# Mutations in a minibinder designed against male-specific submandibular salivary gland protein

The target was the male-specific submandibular salivary gland protein of Muroidea.

Target sequence: MVKFLLLALALGVSCAQHQNLEVSPSEVDGKWHSLYIAADNKSKVSEGGPLRVYVKHLECSDECQTFTIKFYTKVENVCQEHRVVGRKGKDGKYITDFSGQNYFHVVEKADDTMTFHNVNVDDSGKTNVILVVGKGESSSIEQKQRFEKTAEKYDIPKENIEHLVTTDTCNQ

Starting binder sequence: NPPELSPEEQEERFIENYFQAKKIFKPRMKRKRKRYRRRRKGLSGEELRKAAQAERDEEQLEFIDFLEAFAEQNQ

All structures and binding effects described here were computed, and none was measured in an experiment.

1. Phe19Tyr added a hydroxyl to a ring on the binder's first helix that rested against target Val121. Predicted binding was about the same, and the starting design remained the baseline. Tyr19 kept the contact and hydrogen-bonded to the backbone of target Asp122, a bond that may only have repaid the cost of taking the hydroxyl out of water.

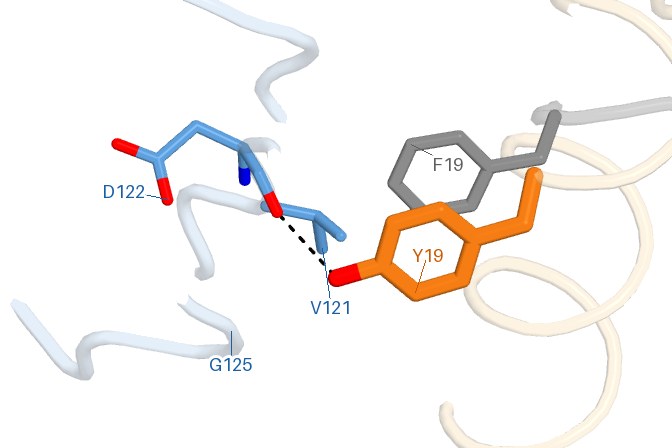
Phe19Tyr, with the old side chain in gray, the new one in orange, and target Val121, Asp122 and Gly125 in blue. Dashes in these pictures mark polar contacts in a single prediction; the text follows the consensus of the predictions, so the two can differ.

2. Asp57Ile, on the second helix, replaced an aspartate that formed a salt bridge with target Arg83 and touched target Val85. The variant came out level in the prediction and was not kept. Ile57 retained only the Val85 contact, where hydrophobic packing may have made up for the missing charge pair.

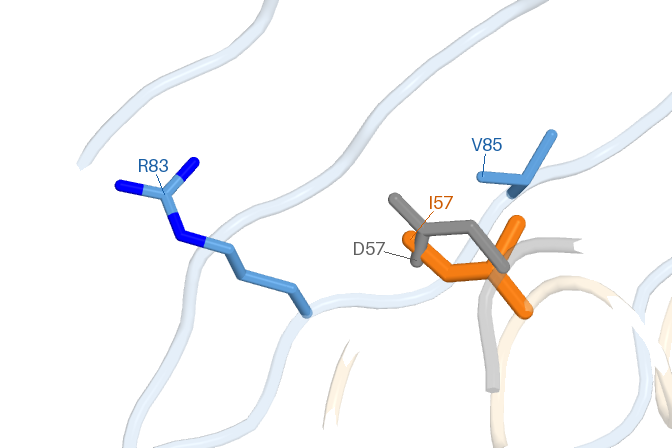
Asp57Ile beside target Arg83 and Val85.

3. Gln53Glu put a negative charge on a second-helix residue that lay against target Arg83. This variant was predicted to bind better and became the baseline. Glu53 formed a salt bridge with that arginine, and binder Gln60 gained a hydrogen bond to its backbone, although binder Glu11 lost a salt bridge with target Lys126. The added polar contacts around Arg83 probably helped in this background.

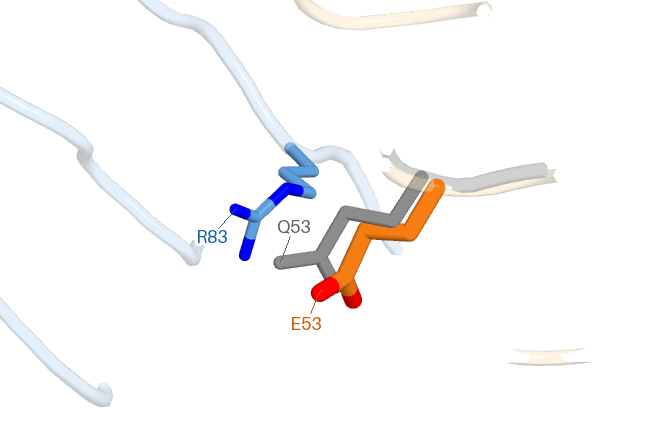
Gln53Glu at target Arg83, with the old binder superimposed on the new pose.

4. Phe14Gln removed a first-helix ring that, in the baseline, contacted target Leu7, Leu11, Gln101 and Tyr103. The result was a large predicted gain, and the mutation was carried forward. The backbone of Gln14 hydrogen-bonded to target Gln101, and binder Glu11 settled against target Gly125 and Lys126. A slimmer, polar side chain may have let the helix seat more comfortably.

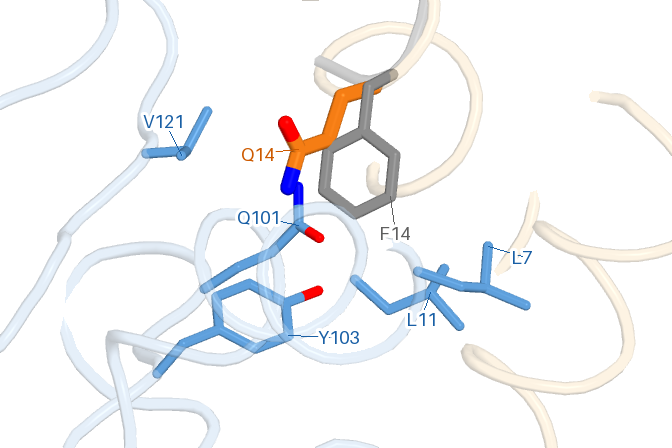
Phe14Gln among target Leu7, Leu11, Gln101, Tyr103 and Val121.

5. Leu61Lys/Glu68Ile changed two second-helix residues: the leucine covered target Val85, Gly86 and Arg87, and the glutamate touched target Ile95. The calculation strongly disfavored the pair, which was dropped. Ile68 still met Ile95, but Lys61 reached only Val85. Reduced packing and a positive charge near target Arg87 were plausible causes, though the two mutations were not separated.

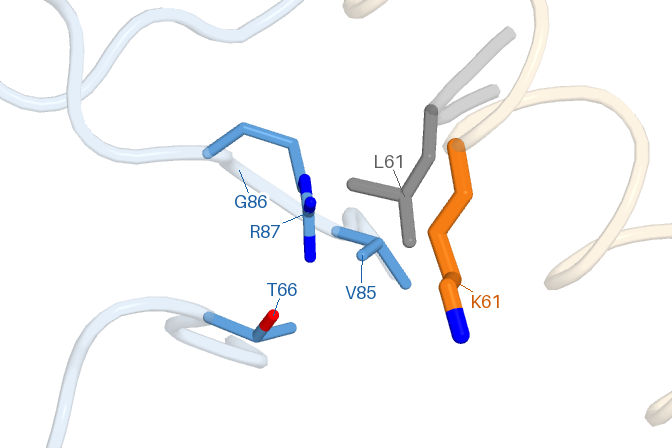
Leu61Lys with target Thr66, Val85, Gly86 and Arg87.

6. Tyr18His/Lys22Asn altered two first-helix partners of target Asp97. The tyrosine hydrogen-bonded to it while lying against target Gly100 and Gln101, and the lysine formed a salt bridge with it. The variant came out behind in the prediction and was set aside. His18 hydrogen-bonded to target Gln101 and Asp123 instead, while Asn22 only grazed Gln101. The new bonds apparently did not compensate for releasing Asp97.

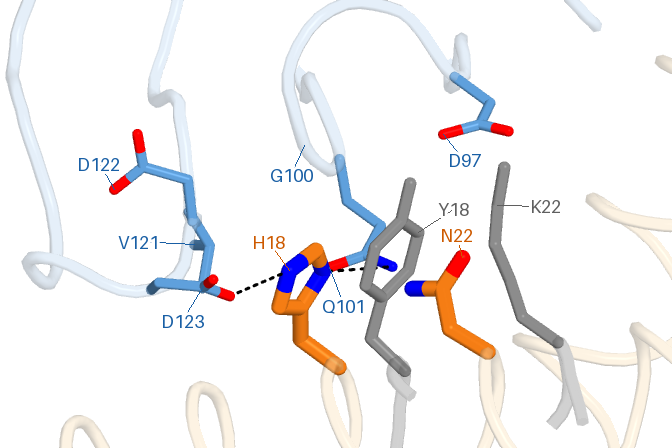
Tyr18His/Lys22Asn near target Asp97, Gly100, Gln101, Asp122 and Asp123.

7. Lys22Arg/Leu67Phe enlarged both the lysine paired with target Asp97 and a second-helix leucine touching target Gln101. Together they were expected to reduce affinity, and neither was retained. Both contacts survived, but binder Gln14 lost its backbone bond to Gln101 and binder Tyr18 its packing against Asp97. Extra bulk at either site may have displaced these neighbors.

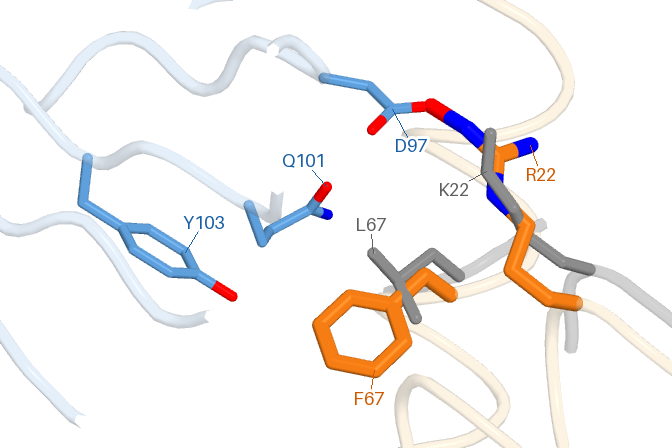
Lys22Arg/Leu67Phe alongside target Asp97, Gln101 and Tyr103.

8. Glu53Gln/Leu61Ile reverted the glutamate paired with target Arg83 and reshaped the leucine lying over target Val85, Gly86 and Arg87. The calculation showed no clear preference, so the baseline stood. Ile61 covered the same residues, and Gln53 touched Arg83 without a salt bridge. Either that bridge mattered little in this background or the isoleucine offset its loss.

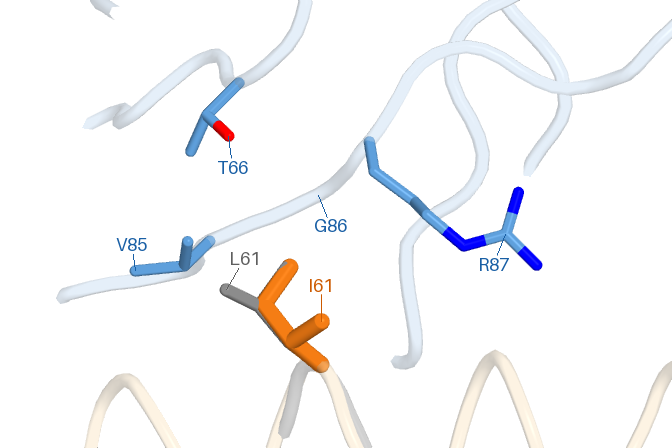
Leu61Ile beside target Thr66, Val85, Gly86 and Arg87.

9. Asp57Ala shortened the aspartate that paired with target Arg83 and leaned on target Val85. This was a predicted loss and was not adopted. Ala57 touched Val85 but made no salt bridge. Since isoleucine had been tolerated in an earlier background, the position may need either a charge or substantial nonpolar bulk, and alanine offered neither.

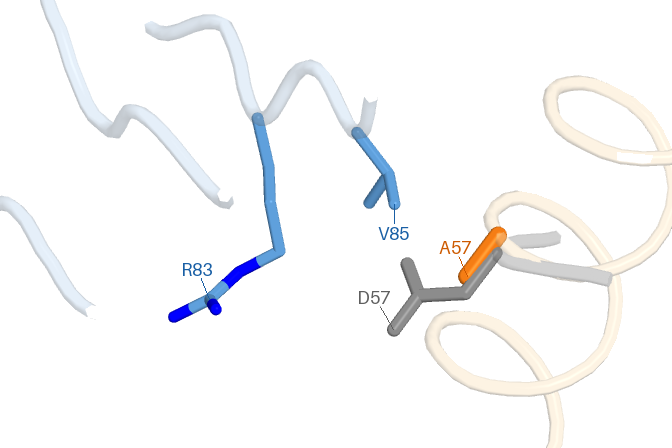
Asp57Ala next to target Arg83 and Val85.

10. Glu53Leu exchanged the glutamate paired with target Arg83 for a nonpolar residue. Predicted affinity hardly moved, and Glu53 stayed. Leu53 lay against the arginine with no contact changes elsewhere, suggesting that packing could serve here about as well as the salt bridge.

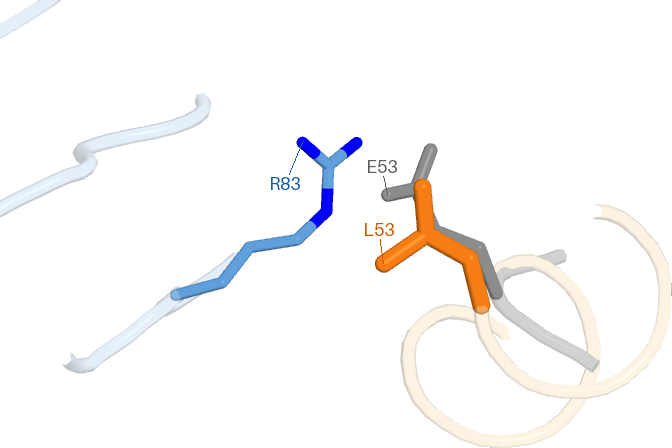
Glu53Leu beside target Arg83.

11. Lys22Tyr put an aromatic ring in place of the lysine paired with target Asp97. The variant was predicted to bind far worse and was discarded. Tyr22 found no stable partner on the target, and binder Gln14 lost its backbone bond to target Gln101. This single mutation pointed to the charge pair with Asp97 as an important anchor.

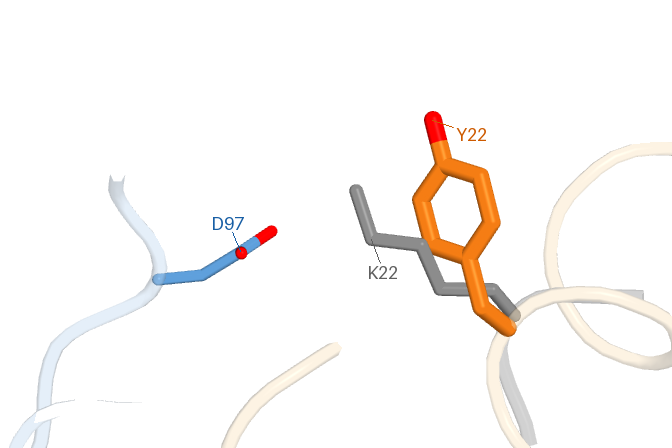
Lys22Tyr with target Asp97.

12. Leu61Thr introduced a smaller, more polar residue where leucine spanned target Val85, Gly86 and Arg87. A large predicted loss followed, leaving the baseline unchanged. Thr61 only brushed Val85 and Arg87, and binder Glu11 and Gln14 lost hydrogen bonds on the other helix. Threonine was probably too short to cover this strand as leucine and isoleucine had.

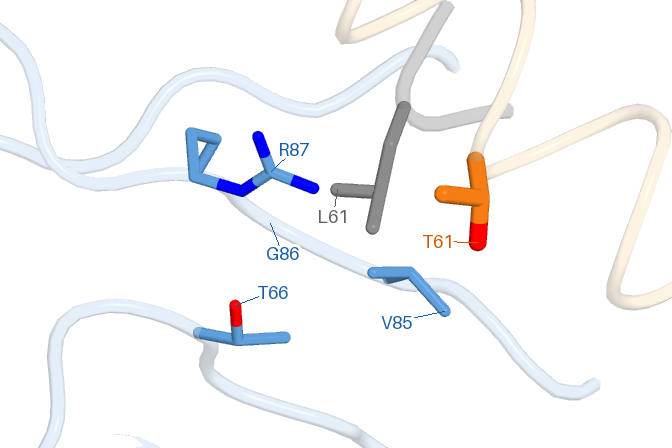
Leu61Thr near target Thr66, Val85, Gly86 and Arg87.

13. Ile64Tyr enlarged a second-helix residue seated against target Gly86 and Ile95. It came out far behind in the prediction and was not kept. Tyr64 made more contacts, including hydrogen bonds to the backbones of target Val85 and Asp97, but binder Glu11 and Gln14 lost their hydrogen bonds. The local contacts did not explain the result, though fitting the ring may have shifted the rest of the binder.

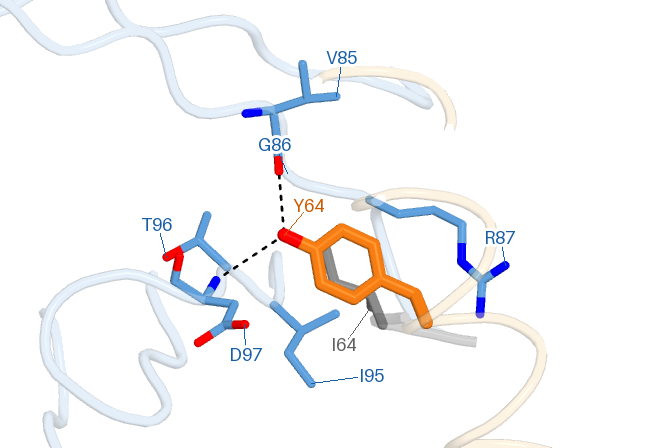
Ile64Tyr among target Val85, Gly86, Arg87, Ile95, Thr96 and Asp97.

14. Glu11Asp/Gln60Arg changed a residue on each helix. The glutamate touched target Gly125 and hydrogen-bonded to the backbone of target Lys126, while the glutamine bonded to the backbones of target Arg83 and Val85. The pair was expected to reduce affinity sharply and was rejected. Asp11 formed a salt bridge with Lys126, Arg60 turned to target Val84 and the Asp97 backbone, and binder Tyr18 lost its hold on Asp97. Giving up the original backbone bonds at either site could have been responsible.

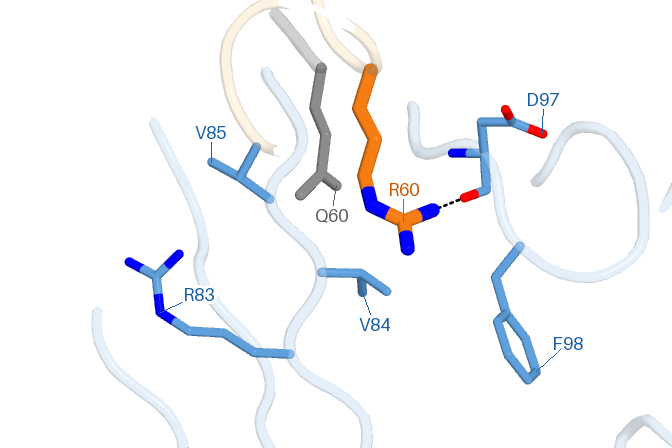
Gln60Arg with target Arg83, Val84, Val85, Asp97 and Phe98.

15. Ile64Glu/Glu68Met replaced the isoleucine against target Gly86 and Ile95 and the glutamate that also touched Ile95. Predicted binding was far worse, and the baseline was retained. The binder could not be placed reliably, so no new contacts could be assigned. Burying a charge at position 64 was one possible cause.

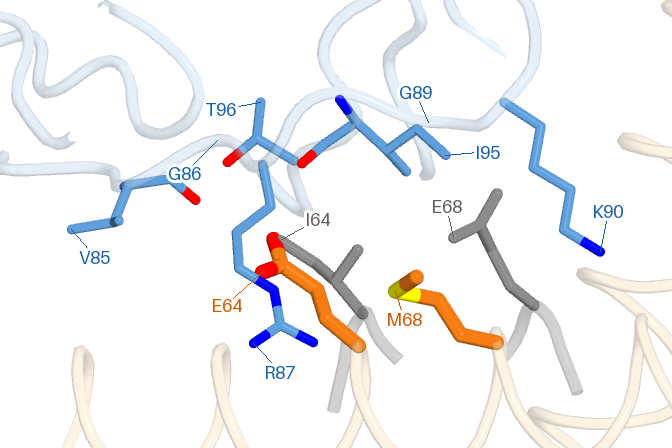
Ile64Glu/Glu68Met with target residues including Gly86, Arg87, Lys90 and Ile95.

16. Tyr18Leu/Gln60Tyr replaced the tyrosine hydrogen-bonded to target Asp97 and the glutamine bonded to the target backbone at Arg83 and Val85. This variant was heavily disfavored by the calculation and went no further. Its modelled position was too uncertain to interpret. Leucine cannot supply the tyrosine's hydrogen bond, and a ring is a poor mimic of an amide, so either mutation may have contributed.

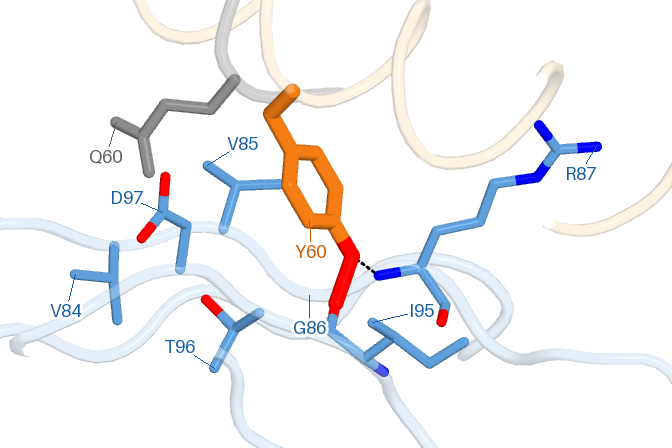
Gln60Tyr with target residues including Val84, Val85, Ile95 and Asp97.

17. Gln14Asn/Leu61Tyr shortened the glutamine whose backbone bonded to target Gln101 and enlarged the leucine over target Val85, Gly86 and Arg87. The prediction put the variant far behind, and it was dropped. Asn14 made only marginal contact with Gln101, while Tyr61 met target Thr66 and Val85 but left Gly86 and Arg87. Both sites appeared to fit less well, though their shares were unresolved.

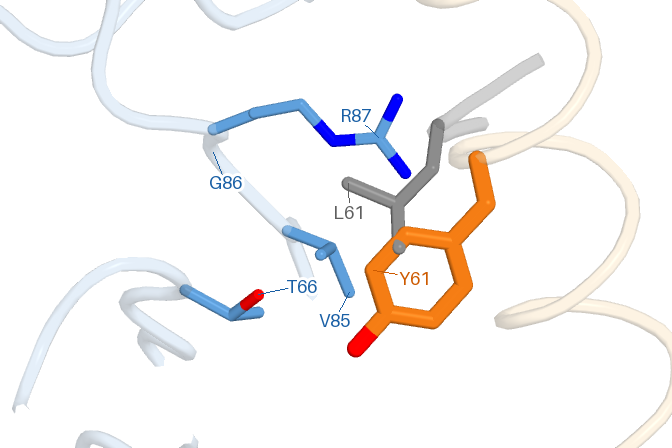
Leu61Tyr alongside target Thr66, Val85, Gly86 and Arg87.

18. Phe19His/Pro27Ala changed two first-helix residues, a phenylalanine that now lay against target Asp123 and a proline with no persistent target contact. The pair was expected to enhance affinity and was kept. His19 hydrogen-bonded to Asp123, binder Gln14 gained packing and a side-chain hydrogen bond with target Gln101, and Ala27 stayed off the interface. Histidine may have suited the acidic loop, and alanine may have steadied the helix, but neither was tested alone.

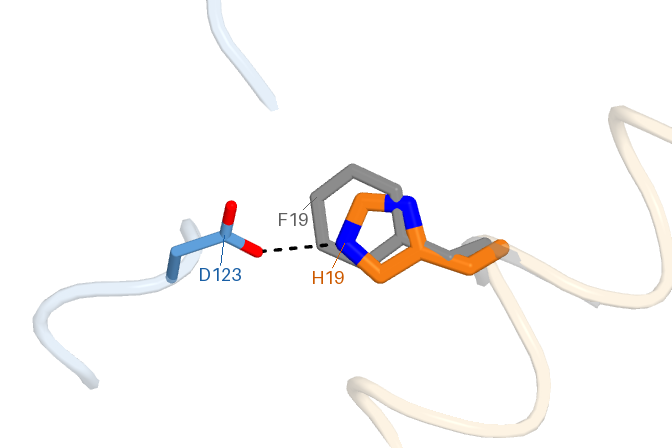
Phe19His beside target Asp123.

The best design overall was Phe14Gln/Phe19His/Pro27Ala/Gln53Glu. It was predicted to bind far better than the starting design, and its interface was modelled with confidence.

Final binder sequence: NPPELSPEEQEERQIENYHQAKKIFKARMKRKRKRYRRRRKGLSGEELRKAAEAERDEEQLEFIDFLEAFAEQNQ

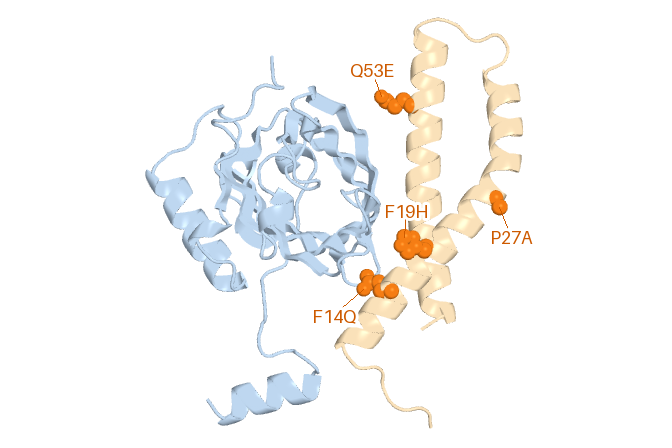
The final complex, with the target in pale blue, the binder in pale orange, and the side chains that differ from the start as orange spheres.

On the binder's first helix, the predictions favored polar partners for the target surface around Asp97, Gln101 and Asp123. Glutamine in place of phenylalanine at position 14 gave the clearest gain, and its backbone bond to target Gln101 disappeared in many disfavored variants. Binder Lys22 and Tyr18 held target Asp97, with the lysine supported by a single-mutation test. Glu11 at the backbone of target Lys126, Tyr18 itself, and His19 together with Ala27 were favored only on the evidence of paired mutations.

On the second helix, the predictions favored medium-sized aliphatic residues at positions 61 and 64, covering target Val85 to Arg87 and Ile95. Paired mutations also supported binder Gln60, which bonded to the target's strand backbone. Requirements near target Arg83 were looser: binder position 53 accepted glutamate or leucine, and position 57 aspartate or isoleucine. Binder Asp65 and Glu72 paired with target Arg87 and Lys90 but were never varied.

The calculation argued against tyrosine at binder position 22 or 64, threonine at 61 and alanine at 57, and less certainly against a charge at 61 or 64. Additional contacts did not by themselves improve predicted binding, which appeared to depend more on keeping both helices seated at once.